# Fitting a minibinder to a RelE/ParE family toxin

A surface that mixes charges, hydrophobic side chains and bare backbone poses a problem of placement: a partner must cover the nonpolar parts without stranding the polar groups between them. This site, on a type II toxin-antitoxin system RelE/ParE family toxin from Pasteurellaceae, presented that mixture to a helical minibinder of 91 residues.

Target sequence: MKNWSTNFIPKPVELSLRAQNNINAILDSVYQYTSFVSTPQKLMQEFTVAFERIGLLPKGGRLQDDGTRMTFCRHYRIIYKEFDDKIVIVTVVHSKRRYPQPE

Starting binder: SRKERLKRLLRILIPIAILIVAFLKARKNGDSSADAKLKKVKKAAKKASKTGSDLEKQMIATLQIQAEEGEDAEFFKEFIEDAKSLLKALE

The predicted pose of the binder on its target:
């Protein structure tokens, strides 16, 4: 018996507390800057689509030295880690923020 | 279904990633054809995005950002291999 939906089930995607705080701060900043409720609503919708995409293709992001992966939504970097039974979104940051280079 | 959405996504992404590999190789070698190859990447991405779902549009844009952010051809070659293998397993 072949049941491809049973053999391929995308992993659930969870937001860490840090990622939740990152997203809330981003949405608040966008609302205060633009004063339009529709702007942060559209951005949150795009984050939601990005998390679905990560669940479908966990290996679509760049593997980083620390074992996390990185992908993008607009100008935001999404850092996530794949576990056996789930994917956790660790951090969401603006892509203009520069990470320290290893030395 | 989720299976059919994934198959469609992979069929869209594989050709674009192949074009990106050709571009990255030409750029690394200093080949004068690199600009023309980048135009092919952008044209294919634009065409696929016009008829794509929100998820497809995002992944197409992400591949282009990853190419711009300095991912080398090896990342895209591994992506293509994994995507083809997964597509075959879903069929």
């Amino acid at each position: 018996m072949k049941n491809w939906s049973t053999n391929f089930i995308p992993k659930p995607v969870e937001l860490s507390l840090r990622a939740q705080n990152n997203i809330n701060a981003i949405l608040d900043s966008v609302y205060q800057y633009t004063s339009f409720v529709s702007t942060p609503q559209k951005l949150m919708q795009e984050f939601t689509v990005a998390f679905e995409r990560i669940g479908l293709l966990p290996k679509g992001g760049r593997l980083q030295d620390d074992g996390t992966r990185m992908t993008f939504c607009r100008h935001y970097r999404i850092i996530y880690k794949e576990f056996d039974d789930k994917i956790v979104i660790v951090t969401v940051v603006h892509s203009k923020r520069r990470y320290p280079q290893p030395e | 279904s989720r299976k059919e959405r994934l198959k469609r996504l992979l069929r869209i992404l594989i050709p674009i990633a192949i074009l990106i590999v050709a571009f990255l190789k030409a750029r690394k070698n200093g080949d004068s054809s690199a600009d023309a190859k980048l135009k092919k990447v952008k044209k294919a991405a634009k065409k696929a995005s016009k008829t794509g779902s929100d998820l497809e549009k995002q992944m197409i844009a992400t591949l282009q950002i990853q190419a711009e952010e300095g991912e080398d051809a090896e990342f895209f070659k591994e992506f293509i291999e994994d995507a083809k293998s997964l597509l075959k397993a879903l069929e």

Structures and binding changes alike were computed rather than measured, and reflect how a predictive model judged each variant's interface. Every round mutated the best design so far and was compared with it.

## The glycine loop and its surroundings

In round 1, F75->H was predicted to be neutral and was not kept. F75, in binder helix 4, had rested against target G61 and R62, whereas histidine touched only R62. Binder Q58 meanwhile gained packing against target R53. Glycines leave backbone accessible to a flat ring, a shape that histidine preserved.

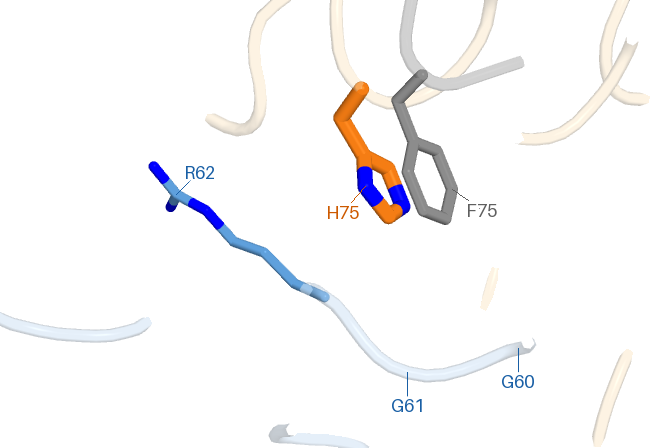
F75->H beside target G60, G61 and R62, with the old side chain gray, the new one orange and target residues blue. Only one of the repeated predictions is pictured each time, with dashes for its possible hydrogen bonds; the discussion ignores those that don't recur across predictions.

Round 2, L6->F/F75->M, was predicted to weaken binding greatly. L6, in binder helix 1, had packed against target F8. The variant enlarged this side chain and removed the ring at 75, but it yielded no reliable pose, and the two effects could not be separated.

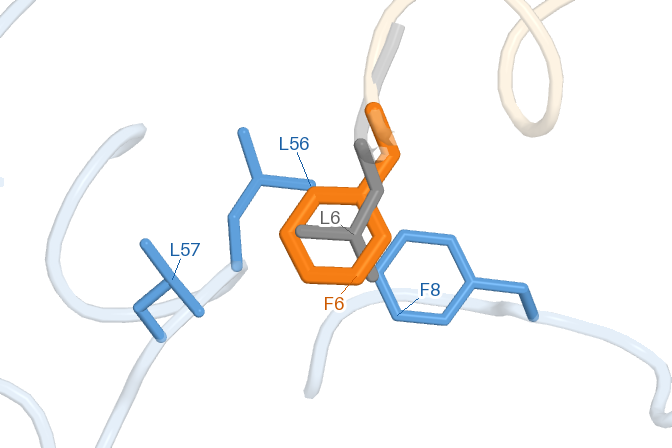
L6->F near target F8, L56 and L57.

With E69->Y in round 3, computed binding hardly moved, and glutamate stayed. E69, in binder helix 3, had touched target F72 and formed a salt bridge with target R77. Tyrosine traded both for packing on target Y99, apparently an even exchange.

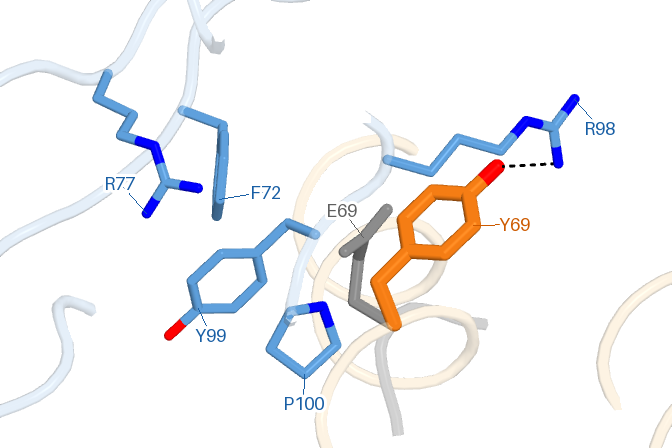
E69->Y with target F72, R77 and Y99.

F75->L, in round 4, was computed to be strongly unfavorable. With the ring that had covered target G61 and R62 gone, no dependable pose emerged. Leucine is hydrophobic but branched, which suggested that this loop needed flatness as well.

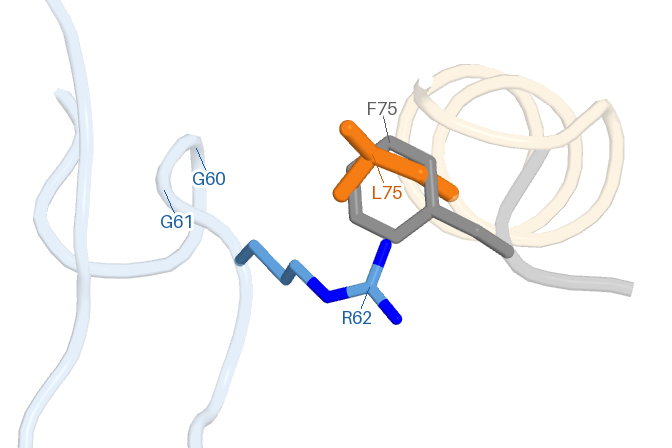
F75->L beside target G60, G61 and R62.

Round 5 combined L6->F/E71->S/F79->Y, and computed binding went up sharply, making this the best design so far. The pose shifted. Binder F6 reached target L56 as well as F8, while Y79, in helix 4, added target L57 to its contact with G60. Serine at binder loop position 71 gave up a salt bridge with target R62, and binder R5 lost another with target E52. Broader hydrophobic contact probably outweighed these losses, though this round could not apportion the credit.

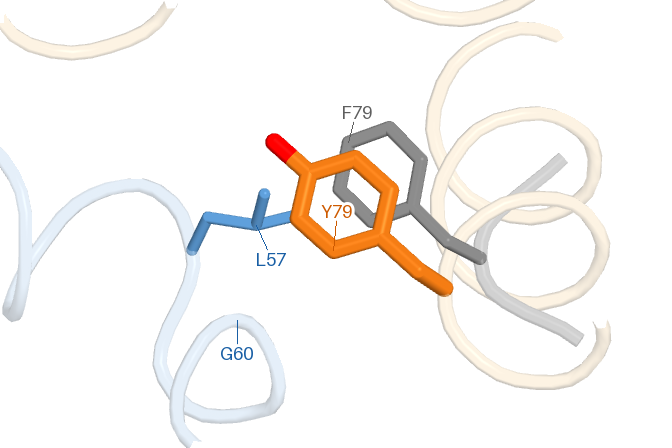
F79->Y against target L57 and G60.

## Helix 3 and the arginine pair

For D54->P/E69->D in round 6, the predicted effect was positive, and both mutations were carried forward. Binder position 54 only grazed target V49, before and after. In the shifted pose, E69 had merely packed on target F72; the shorter aspartate kept that contact and formed salt bridges with target R62 and R77. Binder S71 and T62 also gained hydrogen bonds to target R62 and R53, respectively. A better placed carboxylate was the likeliest explanation, although proline may have contributed.

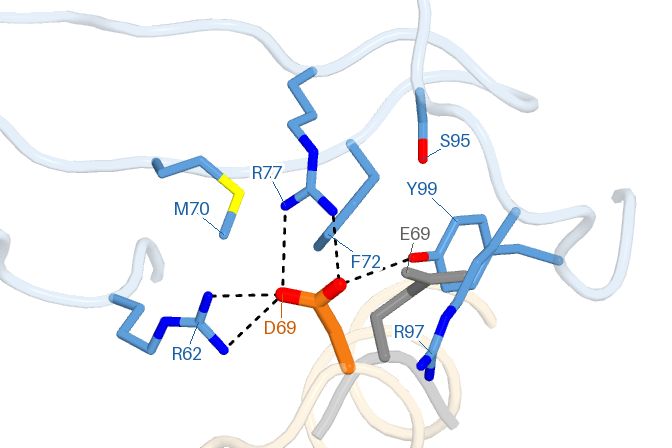
E69->D among target R62, F72 and R77.

Round 7, K57->R/I65->K/L90->V, was predicted to be deleterious. Binder position 57 made no lasting contact with either side chain, K65 still touched target F72, and V90 still touched target F8. The contacts thus left the decline unexplained, though added positive charge near the target's arginines was one possibility.

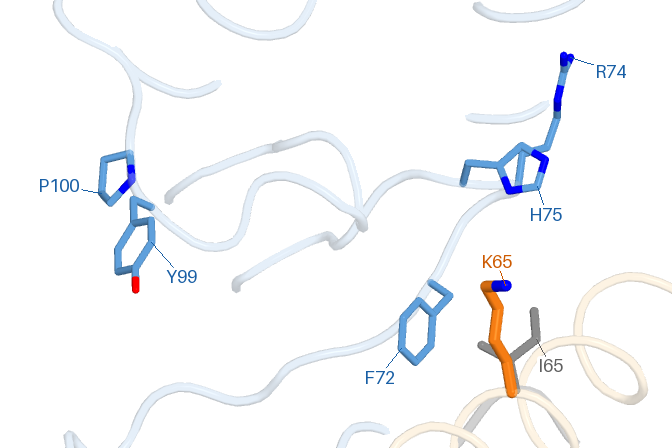
I65->K near target F72 and R74.

## Helix 4 and the target's helical face

Round 8 returned to F75->H, which was now predicted to weaken binding markedly. In this design, F75 covered target G60, G61 and R62. Histidine retained R62 and hydrogen-bonded to the G60 backbone, but no longer packed on either glycine, and binder S71 lost its bond to target R62. A substitution tolerated in round 1 had become costly, perhaps because phenylalanine now had more contact to lose.

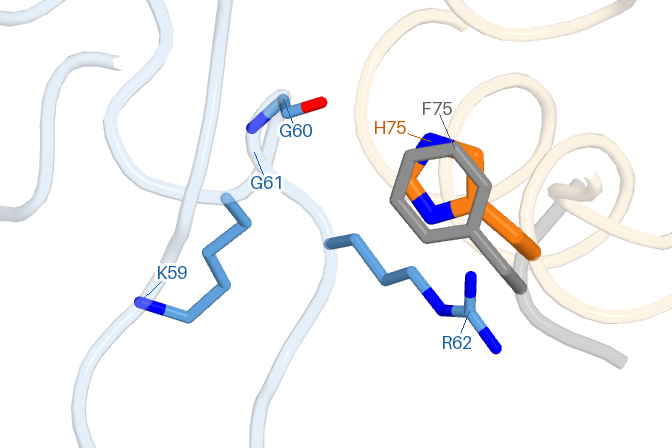
F75->H along target K59, G60, G61 and R62.

The predicted effect of Q58->K/Y79->A/D82->N in round 9 was strongly negative, and no pose could be trusted. Binder Q58 had hydrogen-bonded to target R53 and to the backbone of target E46 and A50, a network that lysine, unable to accept hydrogen bonds, could hardly reproduce. Alanine removed the ring lying on target L57 and G60, and asparagine removed the charge beside target K59. Any of these could have mattered.

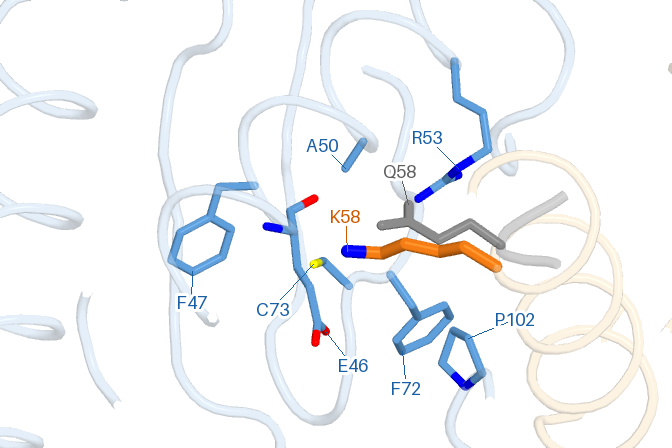
Q58->K near target E46, A50 and R53, with the variant laid onto the earlier design's pose.

In round 10, L55->K sent computed binding steeply down. L55, in binder helix 3, had nestled among target V49, E52, R53 and L56. Lysine formed a salt bridge with E52 but kept only V49 as a packing partner. An exposed ion pair, even with new backbone hydrogen bonds elsewhere, apparently could not repay the lost nonpolar contact.

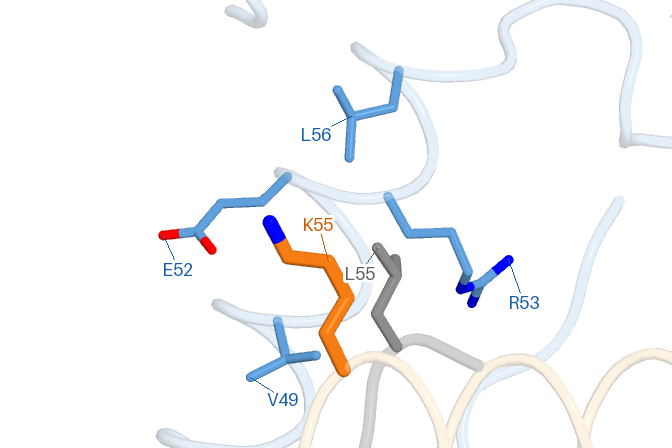
L55->K among target V49, E52, R53 and L56.

Y79->F, in round 11, was computed to be highly unfavorable. Without its hydroxyl, the ring stayed on target G60 but left target L57. Binder L55, T62 and D82 also lost contacts, to target V49, R53 and K59 respectively. Tyrosine had shown no hydrogen bond, so its extra reach may have helped seat the binder. This single reversal supported a role for Y79 in the gain of round 5.

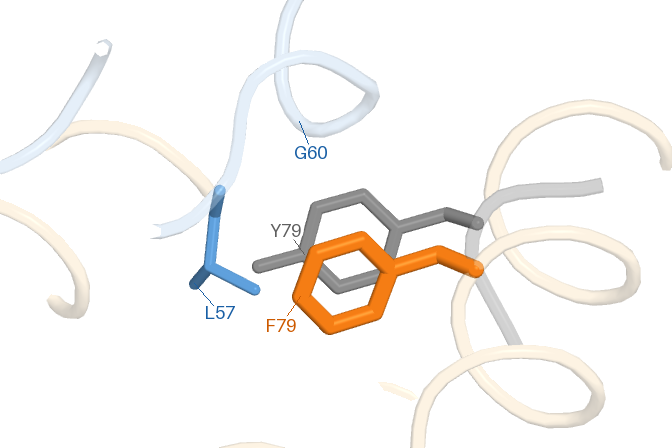
Y79->F against target L57 and G60.

Round 12, L55->W/E68->F/D69->S, was predicted to be severely deleterious and gave no credible pose. Binder E68 had only brushed target R97, but serine at 69 removed the carboxylate shared by target R62 and R77, and tryptophan may have crowded the leucine's place beside target V49 and L56. Their separate costs remained unknown.

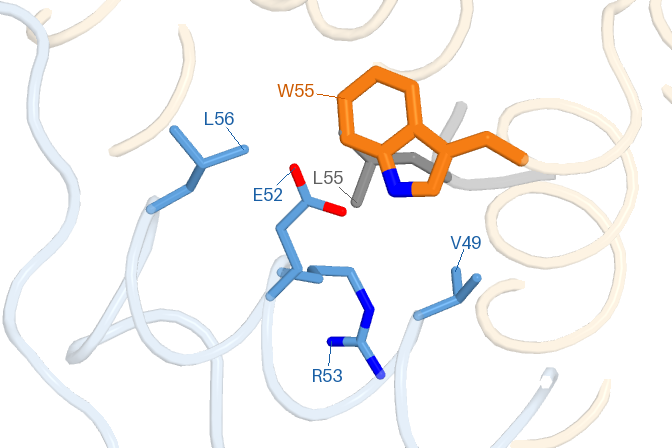
L55->W among target V49, E52, R53 and L56.

Computed binding fell a long way with K3->M/Q58->W/T62->A in round 13, again without a well-defined pose. Binder K3 had packed on target F8, while Q58 and T62 had both hydrogen-bonded to target R53. Replacing those two polar groups, one with a bulky ring, plausibly disrupted recognition of the target helix, though no mutation was isolated.

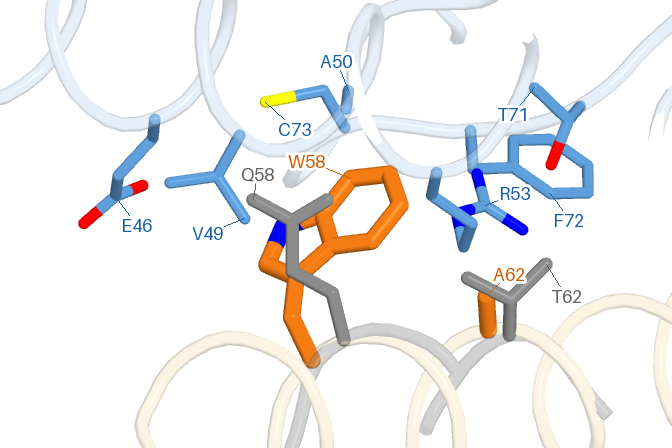
Q58->W/T62->A near target E46, A50, R53 and F72.

## The rim and the surface around F72

R2->K, in round 14, was predicted to leave binding essentially unchanged and was not adopted. The arginine, at the start of binder helix 1, had only skimmed target P10 and E52, and lysine made no persistent contact. There was seemingly little to lose at this edge.

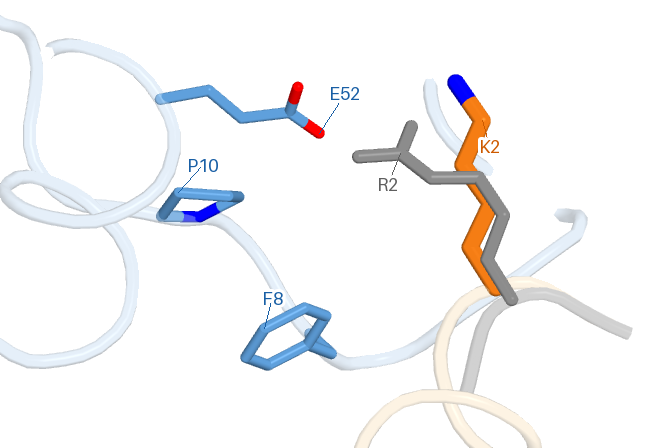
R2->K near target F8, P10 and E52.

Round 15, T62->Y/Q66->F, was computed to be unfavorable. Both rings, in binder helix 3, made extensive contact: Y62 packed on target R53, F72 and C73 and bonded to the R74 backbone, while F66 spread over target G61, R62, M70, T71 and F72. Gone were the hydrogen bonds from binder T62 to target R53 and from binder Q66 to the target M70 backbone. Crowding may have offset the added contact.

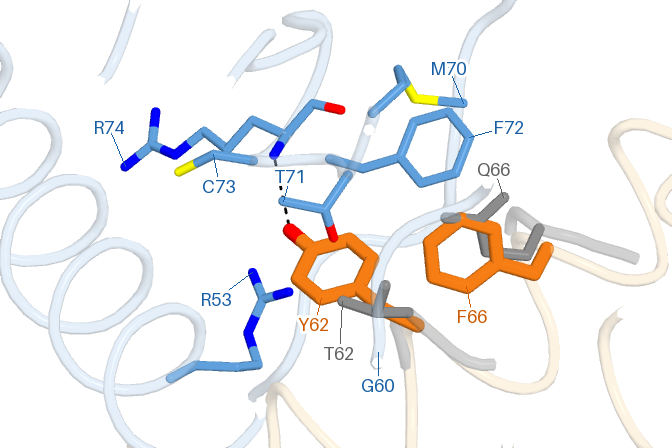
T62->Y/Q66->F near target R53, M70, F72 and R74.

I65->Q, in round 16, was predicted to strengthen binding and gave a new best design so far. Like isoleucine, glutamine packed on target F72, but its amide also hydrogen-bonded to the target R74 backbone. That bond, not seen with lysine in round 7, probably explained the gain. Elsewhere, binder R2 and F6 reached target W4, and binder T62 exchanged its bond to target R53 for packing on F72.

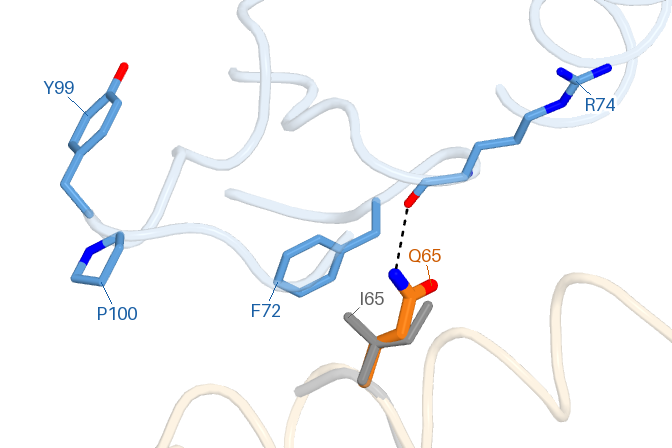
I65->Q beside target F72 and R74.

For R27->K/L55->I/F75->H in round 17, the predicted effect was negative. Binder position 27 had no stable target contact in either form. Isoleucine at 55 touched target E52 in place of L56, and histidine at 75 again gave up packing on target G60 and G61. Either change could have been responsible, and both echoed earlier losses.

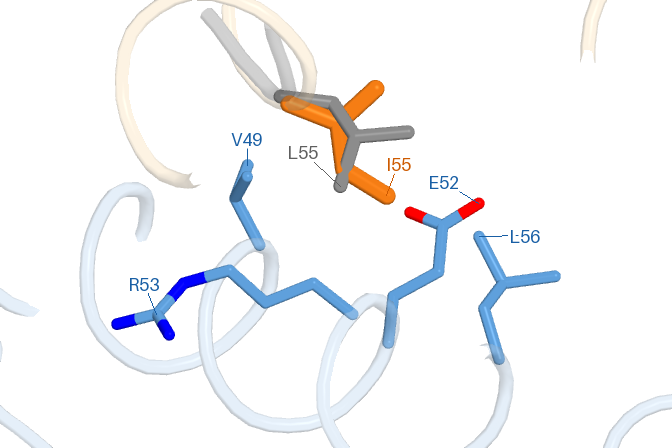
L55->I among target V49, E52, R53 and L56.

In round 18, Q66->L was predicted to be neutral, so glutamine remained. Leucine kept the packing on target F72 but lost the hydrogen bond to the target M70 backbone, while binder T62 regained its bond to target R53. The M70 bond therefore appeared dispensable in this setting.

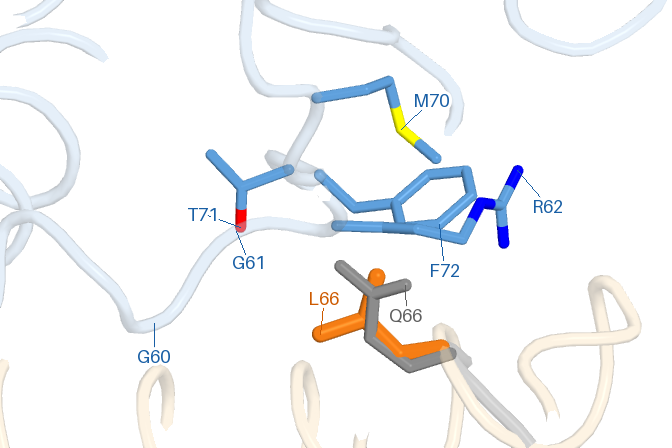
Q66->L near target M70, T71 and F72.

## What the site asked of a binder

The best design overall came from round 16 and carried L6->F/D54->P/I65->Q/E69->D/E71->S/F79->Y. Its interface was modelled with confidence, and its predicted binding was far stronger than that of the starting binder.

Final binder: SRKERFKRLLRILIPIAILIVAFLKARKNGDSSADAKLKKVKKAAKKASKTGSPLEKQMIATLQQQAEDGSDAEFFKEYIEDAKSLLKALE

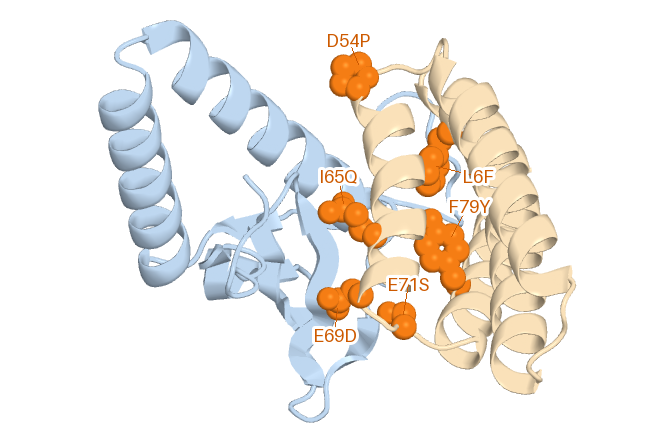
The final complex, with the target pale blue, the binder pale orange and side chains that differ from the start as orange spheres.

The predictions favored aromatic cover for the target's L57 to R62 loop, from binder F75 and Y79, and leucine at binder 55 against target V49, R53 and L56. They also favored glutamine at binder 65, which combined packing on target F72 with a backbone hydrogen bond. Single mutations supported each of these choices. With less direct evidence, they favored binder F6 on target W4, F8 and L56, Q58 bonded to the target helix, and D69 between target R62 and R77.

Binder positions 2 and 66 tolerated lysine and leucine, respectively. The changes to avoid, by these predictions, were leucine or histidine at 75, loss of the hydroxyl at 79, lysine at 55, and large rings placed together at 62 and 66.